Reading a designed nanobody against FlbT, one step at a time

The residue that gives this site its character is an aspartate on the target, an acidic side chain right beside a greasy patch of leucines. A binder here has to satisfy a charge and a hydrophobic surface at once. The target was the flagellum biosynthesis repressor protein FlbT from Alphaproteobacteria, and the binder was a nanobody, which makes most of its contacts through three loops, CDR1, CDR2 and CDR3.

Target sequence: MALKLSLKPGEKFVVNGAVIANGDRRSSLVIQNKVSILREKDIMRQEDVNTPARRIYFPIMLCYLDPDSRAKYIEEFMTRMTEFMSVVEDPEAKARCIEISADVMNSNYYRALMTCKKLFDYEKKRLEYVP
Starting nanobody sequence: QVQLQESGGGLVQAGGSLRLSCAASGSILVIFKMGWYRQAPGKQRELVAAISATGSPTYANSVKGRFTISRDNAANTVYLQMNSLKPEDTAVYYCNVRPLTRALEFDHYWGQGTQVTVSS

Predicted structure:
């Protein structure tokens, strides 16, 4: 399974603990094996962990970035996901929670994070709804 | 660059309490682990307590039940509440943090150390 990665000048990403910086020109990389890749924009700052969906995202991100403590991050993930699912009624949001959980269990952290970003949109819509 | 500011050490009677703090500043995205090590004269530096980015603490057996570690993520500050202090707790205590910086650098940073002295 190949992953095509389009990079802006100077753009950085993390793969398997290595930080790779693109040079001065836009470039395109094809990664021929399935790997977990985080771009700088995907790294959530500690102070921004301030919504239920972000509390799910953050431990998944930590599983990738700090594998030595992965077991503890999985425990945190389970706690935050359980809390989130206990109040979610929307069937589509529940289906995404199930997808995220399956991906975390299979160590597919990048895909779990991308699906988790769709929960951010769900939360934004719900917070903007005023009867 | 990350800078550490330690405070809270000093001299205390056995059975007393002290609270150490360590504030990290700089271009920090996340701090994976914050903690305290100590080194008594003639001994190796040893882990006292550490706390993960999600708040999970770890304690050396010699301090369990007496010391409590916590962190304030908004302030990037770690605290060590030391109760029921014993003379064998006398050491220089060093803050240690492991951040990811905005330059996407993984590194370890150490404080300069603060003396804790417990008299009998």

Residues were numbered sequentially along each chain. The structures and the binding effects described here were all computed, not measured; they are plausible, but they remain predictions.

In the starting model, the aspartate, target D66, formed a salt bridge with binder R98 in CDR3, while binder F32 in CDR1 lay against target L62, L65 and D66. In CDR2, binder A53 sat over target F58 and L62, and its backbone hydrogen-bonded to target Q46. Each step below was compared with the working design, the best one so far.

The first step combined A53N in CDR2 with R98S and L104F in CDR3. A53 and R98 made the contacts just described, and L104 packed against target K12 and V19. The combination was predicted to impair binding, so the starting nanobody remained the working design. The binder shifted to a different pose, in which N53 hydrogen-bonded to target Y73 while S98 and F104 held no steady contact. Losing the positive charge opposite D66 may have contributed.

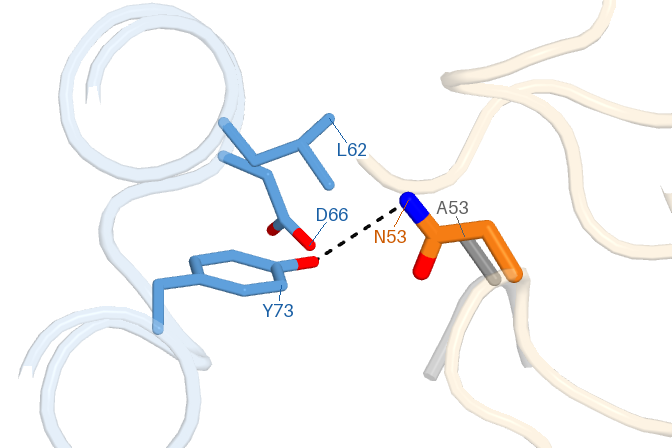
Close-up of A53N, with the old side chain in gray, the new one in orange and target residues L62, D66 and Y73 in blue; the old binder is laid onto the new pose. In every panel, a dashed line is a polar contact in that particular model; the text follows the consensus of the predictions, so the two can differ.

Next came T54V in CDR2 together with R98K in CDR3. T54 had rested on target Y73 and E76, and R98 was the partner of D66. This pair was predicted to improve binding and became the working design. V54 covered the same target residues, and K98 kept the salt bridge. Valine's lack of a polar hydroxyl may suit the face of Y73, though the two substitutions were never separated.

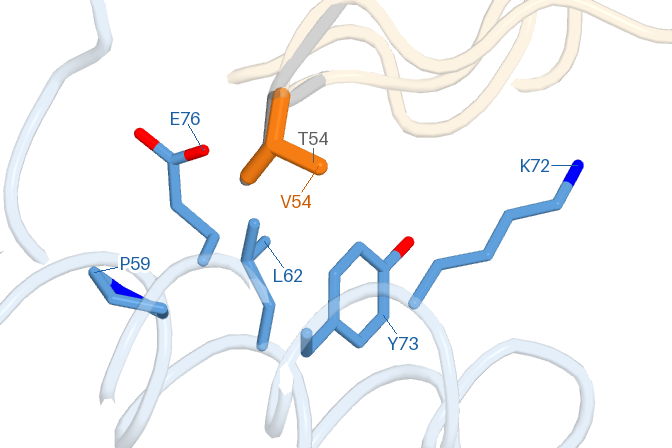
Close-up of T54V with target residues P59, L62, K72, Y73 and E76.

The following step changed CDR1 twice, with V30S and F32H. V30 packed on target Q46 and F58, and F32 on L62, L65 and D66. Binding was predicted to be strongly impaired, and the working design stood. The model gave no reliable placement for the new side chains, so their contacts can't be read. Both were more polar than what they replaced, a likely poor match for a greasy surface.

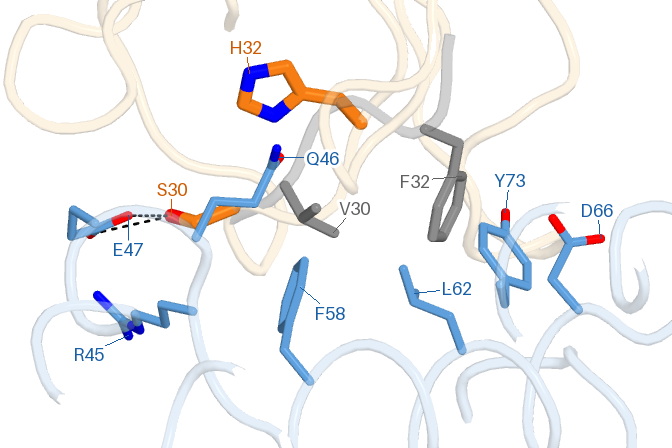
Close-up of V30S and F32H with target residues R45, Q46, E47, F58, L62, D66 and Y73.

V30A was then paired with A53L. V30 still lay on Q46 and F58 of the target, and A53 still touched F58 and L62 with its backbone bonded to Q46. The prediction was again a large impairment, and nothing was carried forward. No trustworthy arrangement emerged. Moving bulk from position 30 to position 53 probably disturbed the fit around F58, a residue both positions touched.

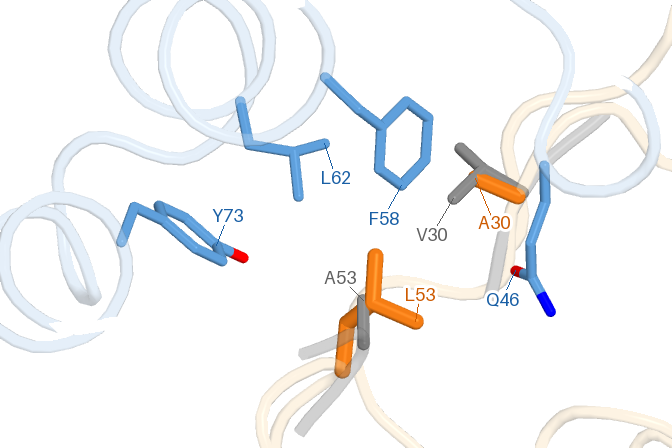
Close-up of V30A and A53L with target residues Q46, F58, L62 and Y73.

A53L returned in the next step, this time with K98L. A53 had its usual place over F58 and L62, and K98 held the salt bridge with D66. Together they were predicted to impair binding severely, leaving the working design unchanged. The interface could not be modelled with confidence. Leucine carries no charge to answer D66, which is a plausible part of the problem.

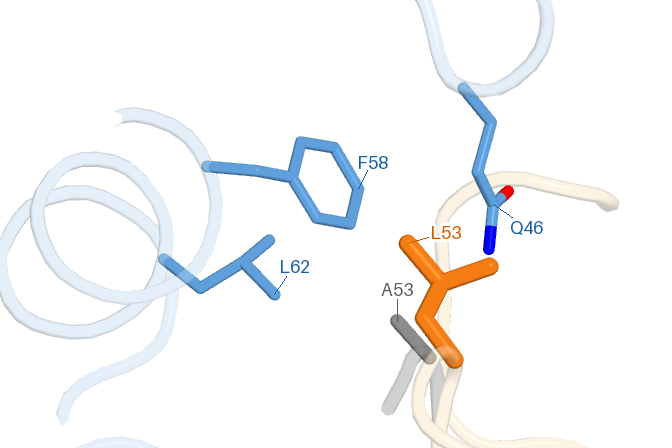
Close-up of A53L with target residues Q46, F58 and L62, the variant laid onto the earlier design's pose.

Then two neighbors in CDR2 changed together: A53Y and V54L. A53 covered F58 and L62, while V54 rested on Y73 and E76. Binding was predicted to suffer greatly, so the working design stayed. The predicted pose was too uncertain to assign new contacts. Both new side chains were larger, and this stretch may have had little room for them.

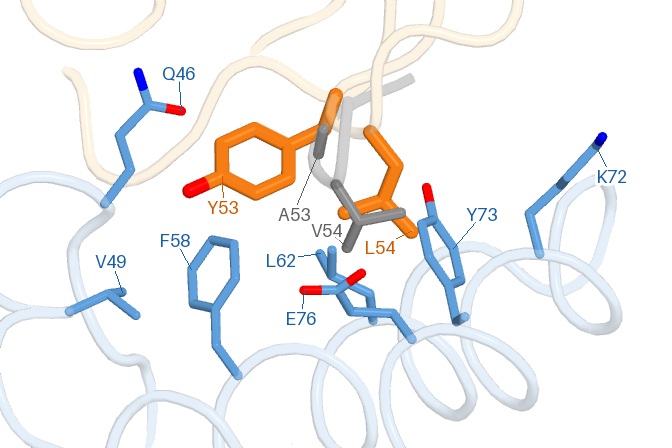
Close-up of A53Y and V54L with target residues Q46, V49, F58, L62, K72, Y73 and E76.

The next step joined T58D in CDR2 with R102S and A103G in CDR3. T58 hydrogen-bonded to target K72, R102 sat near target R45, which has the same charge, and A103 only grazed K12. The trio was predicted to improve binding, and it became the working design. D58 formed a salt bridge with K72, S102 lightly touched E40, and G103 stayed at the edge of K12. Better charge pairing is the likeliest reason, but the share of each substitution is unknown.

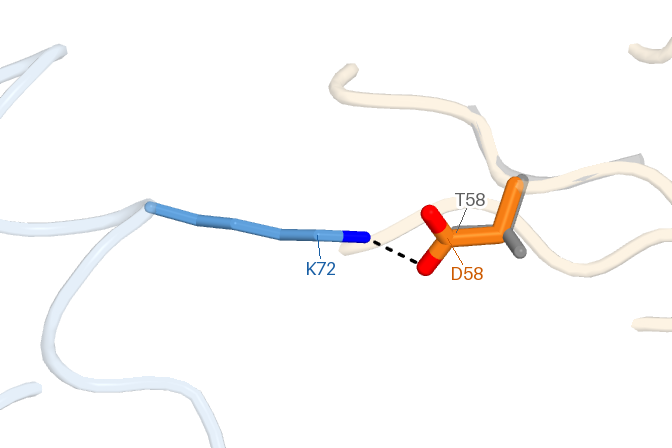
Close-up of T58D with target residue K72.

F32L and V54S followed. F32 was packed on L62, L65 and D66, and V54 on K72, Y73 and E76. The pair was predicted to impair binding by a wide margin and was not kept. No dependable pose was found. Both substitutions removed hydrophobic bulk, F32L taking an aromatic ring with it, and that may have weakened the packing.

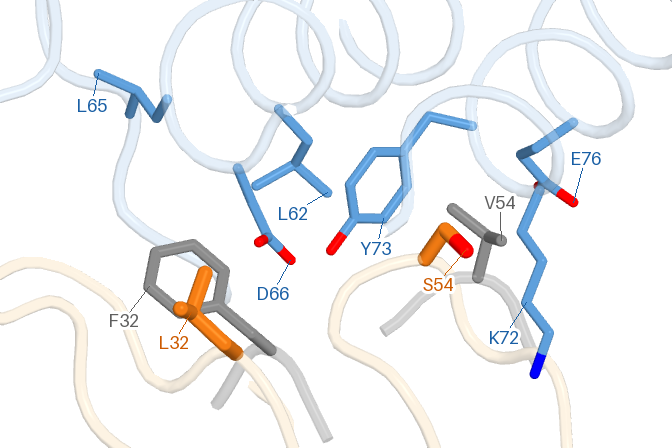
Close-up of F32L and V54S with target residues L62, L65, D66, K72, Y73 and E76.

A quieter step put S52D and P57T in CDR2 alongside P99V in CDR3. S52 and P57 each made slight contact with target K72, and P99 had no steady partner. Predicted binding was essentially unchanged, and the working design was retained. D52 brushed K72 and Y73, while T57 and V99 made no steady contact. The packing of V30 on F58 and the salt bridge from D58 to K72 both disappeared, so the contacts do not explain why the result stayed level.

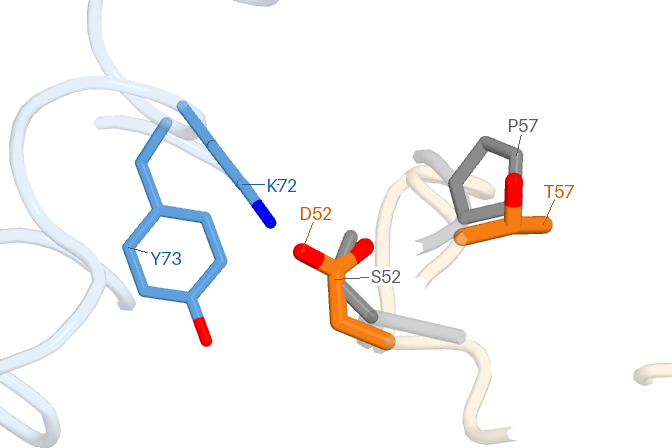
Close-up of S52D and P57T with target residues K72 and Y73.

V30R and K98N were tried next. V30 lay against F58, and K98 paired with D66. Binding was predicted to be impaired heavily, and the working design did not move. The new contacts could not be resolved. Arginine put a charge where valine had faced an aromatic ring, and asparagine lacked the charge that answered D66; either could have hurt.

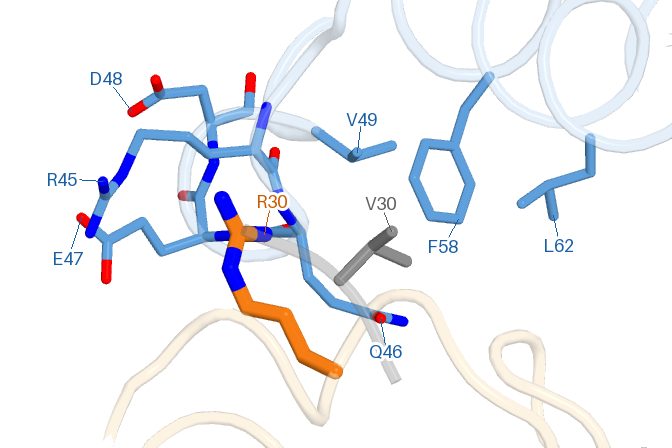
Close-up of V30R with target residues R45, Q46, E47, D48, V49, F58 and L62, the variant laid onto the earlier design's pose.

Attention then moved to the end of CDR3, with E105G and F106I. E105 had no steady contact, and F106 packed on target V19. This step was predicted to improve binding, giving a new working design. G105 lightly touched G17 and V19, while I106 packed on G17 and formed a backbone-to-backbone hydrogen bond with it. Elsewhere, K98 added a salt bridge to target D68 and L100 reached V14, although L104 lost its packing on K12 and E40. A less bulky end to the loop may have let it settle differently.

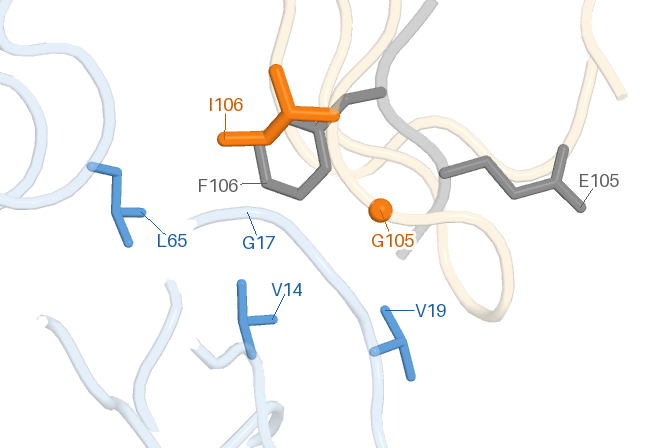
Close-up of E105G and F106I with target residues V14, G17, V19 and L65.

The next combination was I28D and F32Y in CDR1 with V54Q in CDR2. I28 just reached R45, F32 covered L62, L65 and D66, and V54 lay on Y73 and E76. It was predicted to impair binding greatly, and the working design held. The model could not place the interface reliably. All three substitutions added polarity, probably unwelcome beside the leucines and Y73.

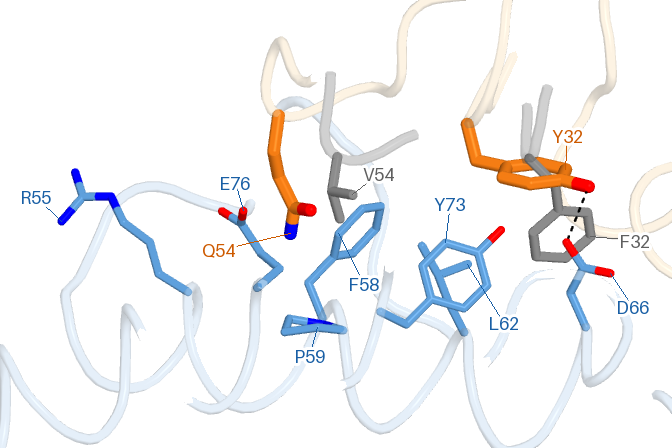
Close-up of F32Y and V54Q with target residues R55, F58, P59, L62, D66, Y73 and E76.

P57T and P99V then reappeared, now with G103S. P57 grazed K72, P99 touched nothing steadily, and G103 skimmed V19. Binding was predicted to be impaired, so the working design was kept. S103 lightly met K12 and V19, and L104 regained K12. Against that, A53 lost L62, L100 lost V14, and I106 lost its backbone bond to G17. Those losses offer a reason, but do not show which substitution caused them.

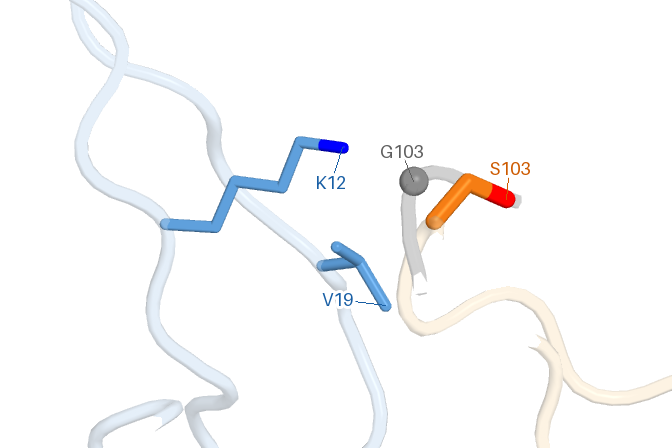
Close-up of G103S with target residues K12 and V19.

V54S also came back, with G103S beside it. V54 rested on Y73 and E76, and G103 on the fringe of V19. The prediction was a large impairment, with no change to the working design. S54 still met Y73 and E76, while S103 had no steady contact. L29 and L100 gained V19, and N73 gained a hydrogen bond to Q46, but V30 lost F58, D58 lost K72 and I106 lost its bond to G17. Serine's smaller, more polar side chain may have covered Y73 less well.

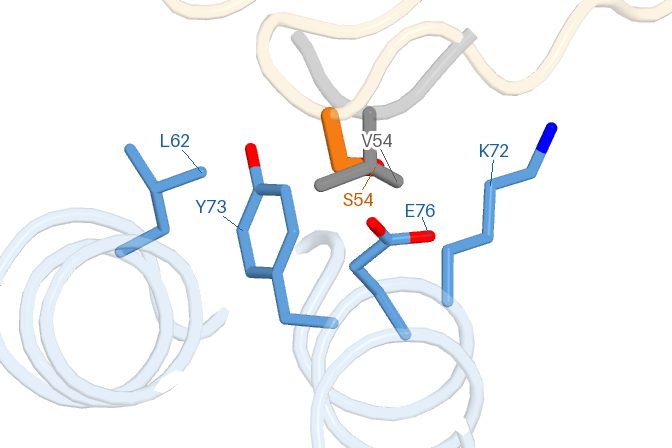
Close-up of V54S with target residues L62, K72, Y73 and E76.

D58T, G103K and I106F came together in the next step. D58 held its salt bridge to K72, G103 skimmed V19, and I106 packed on G17 with its backbone bond. The set was predicted to impair binding, and the working design remained. T58 barely met K72, K103 found no steady partner, and F106 packed on G17 and L65 without the backbone bond. Loss of the charge pair at K72 is one likely contributor.

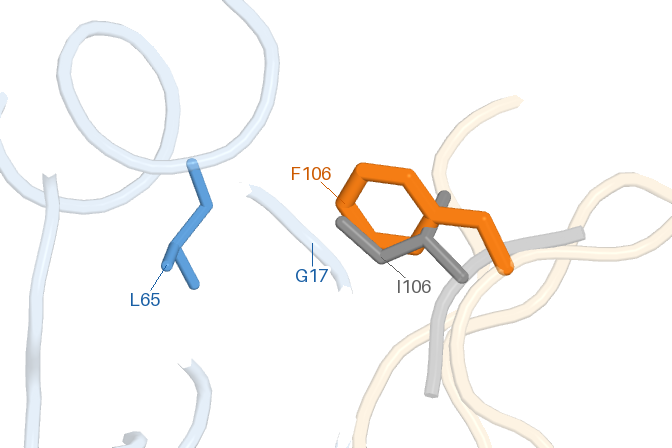
Close-up of I106F with target residues G17 and L65.

The last step paired F32E with S102N. F32 sat on L62, L65 and D66, and S102 lightly touched K12 and E40. Binding was predicted to be impaired severely, and the substitutions were dropped. No confident contacts could be assigned. A negative charge at position 32 would be expected to repel D66 and sit poorly against leucines.

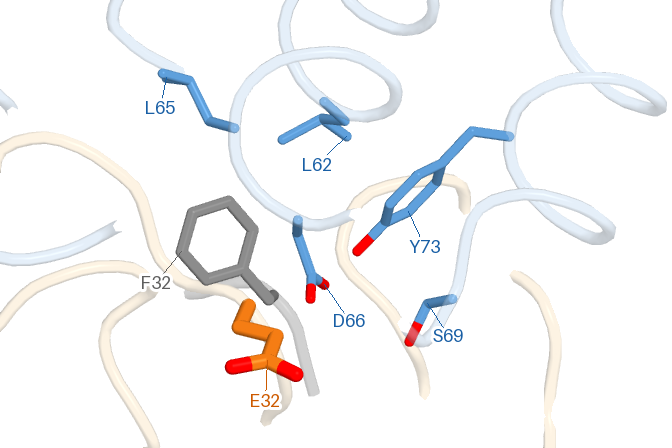
Close-up of F32E with target residues L62, L65, D66, S69 and Y73.

The overall best was therefore the working design set by E105G and F106I, which also carried T54V, R98K, T58D, R102S and A103G. Its predicted binding was far better than that of the starting nanobody.

Final nanobody sequence: QVQLQESGGGLVQAGGSLRLSCAASGSILVIFKMGWYRQAPGKQRELVAAISAVGSPDYANSVKGRFTISRDNAANTVYLQMNSLKPEDTAVYYCNVKPLTSGLGIDHYWGQGTQVTVSS

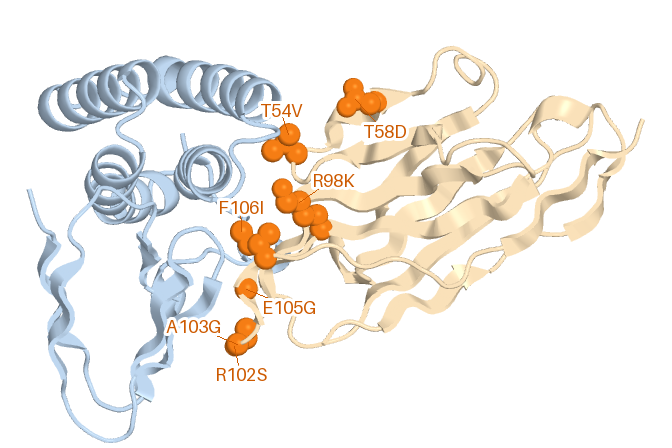
The whole final complex, with the target in pale blue, the binder in pale orange and the side chains that differ from the start as orange spheres.

What, then, did this target want from a binder? In CDR1, the predictions favored an aromatic, uncharged F32 over target L62, L65 and D66; histidine, leucine, tyrosine and glutamate all appeared only in strongly impaired combinations. They also favored V30 against F58, rather than serine, alanine or arginine. In CDR2, they favored a small A53 over F58 and L62, with its backbone bonded to Q46, and a compact, hydrophobic V54 on Y73 and E76. Larger residues at 53, and leucine, serine or glutamine at 54, are best avoided. An acidic D58 suited K72, though one variant lost that salt bridge without a predicted penalty. In CDR3, a positive charge at 98 facing D66 was favored over serine, leucine or asparagine, and I106 against G17 over phenylalanine. Glycine at 103 looked safer than serine or lysine, but only tentatively. Nearly all of this came from substitutions made together, so these are preferences of the model, not proven effects of single residues.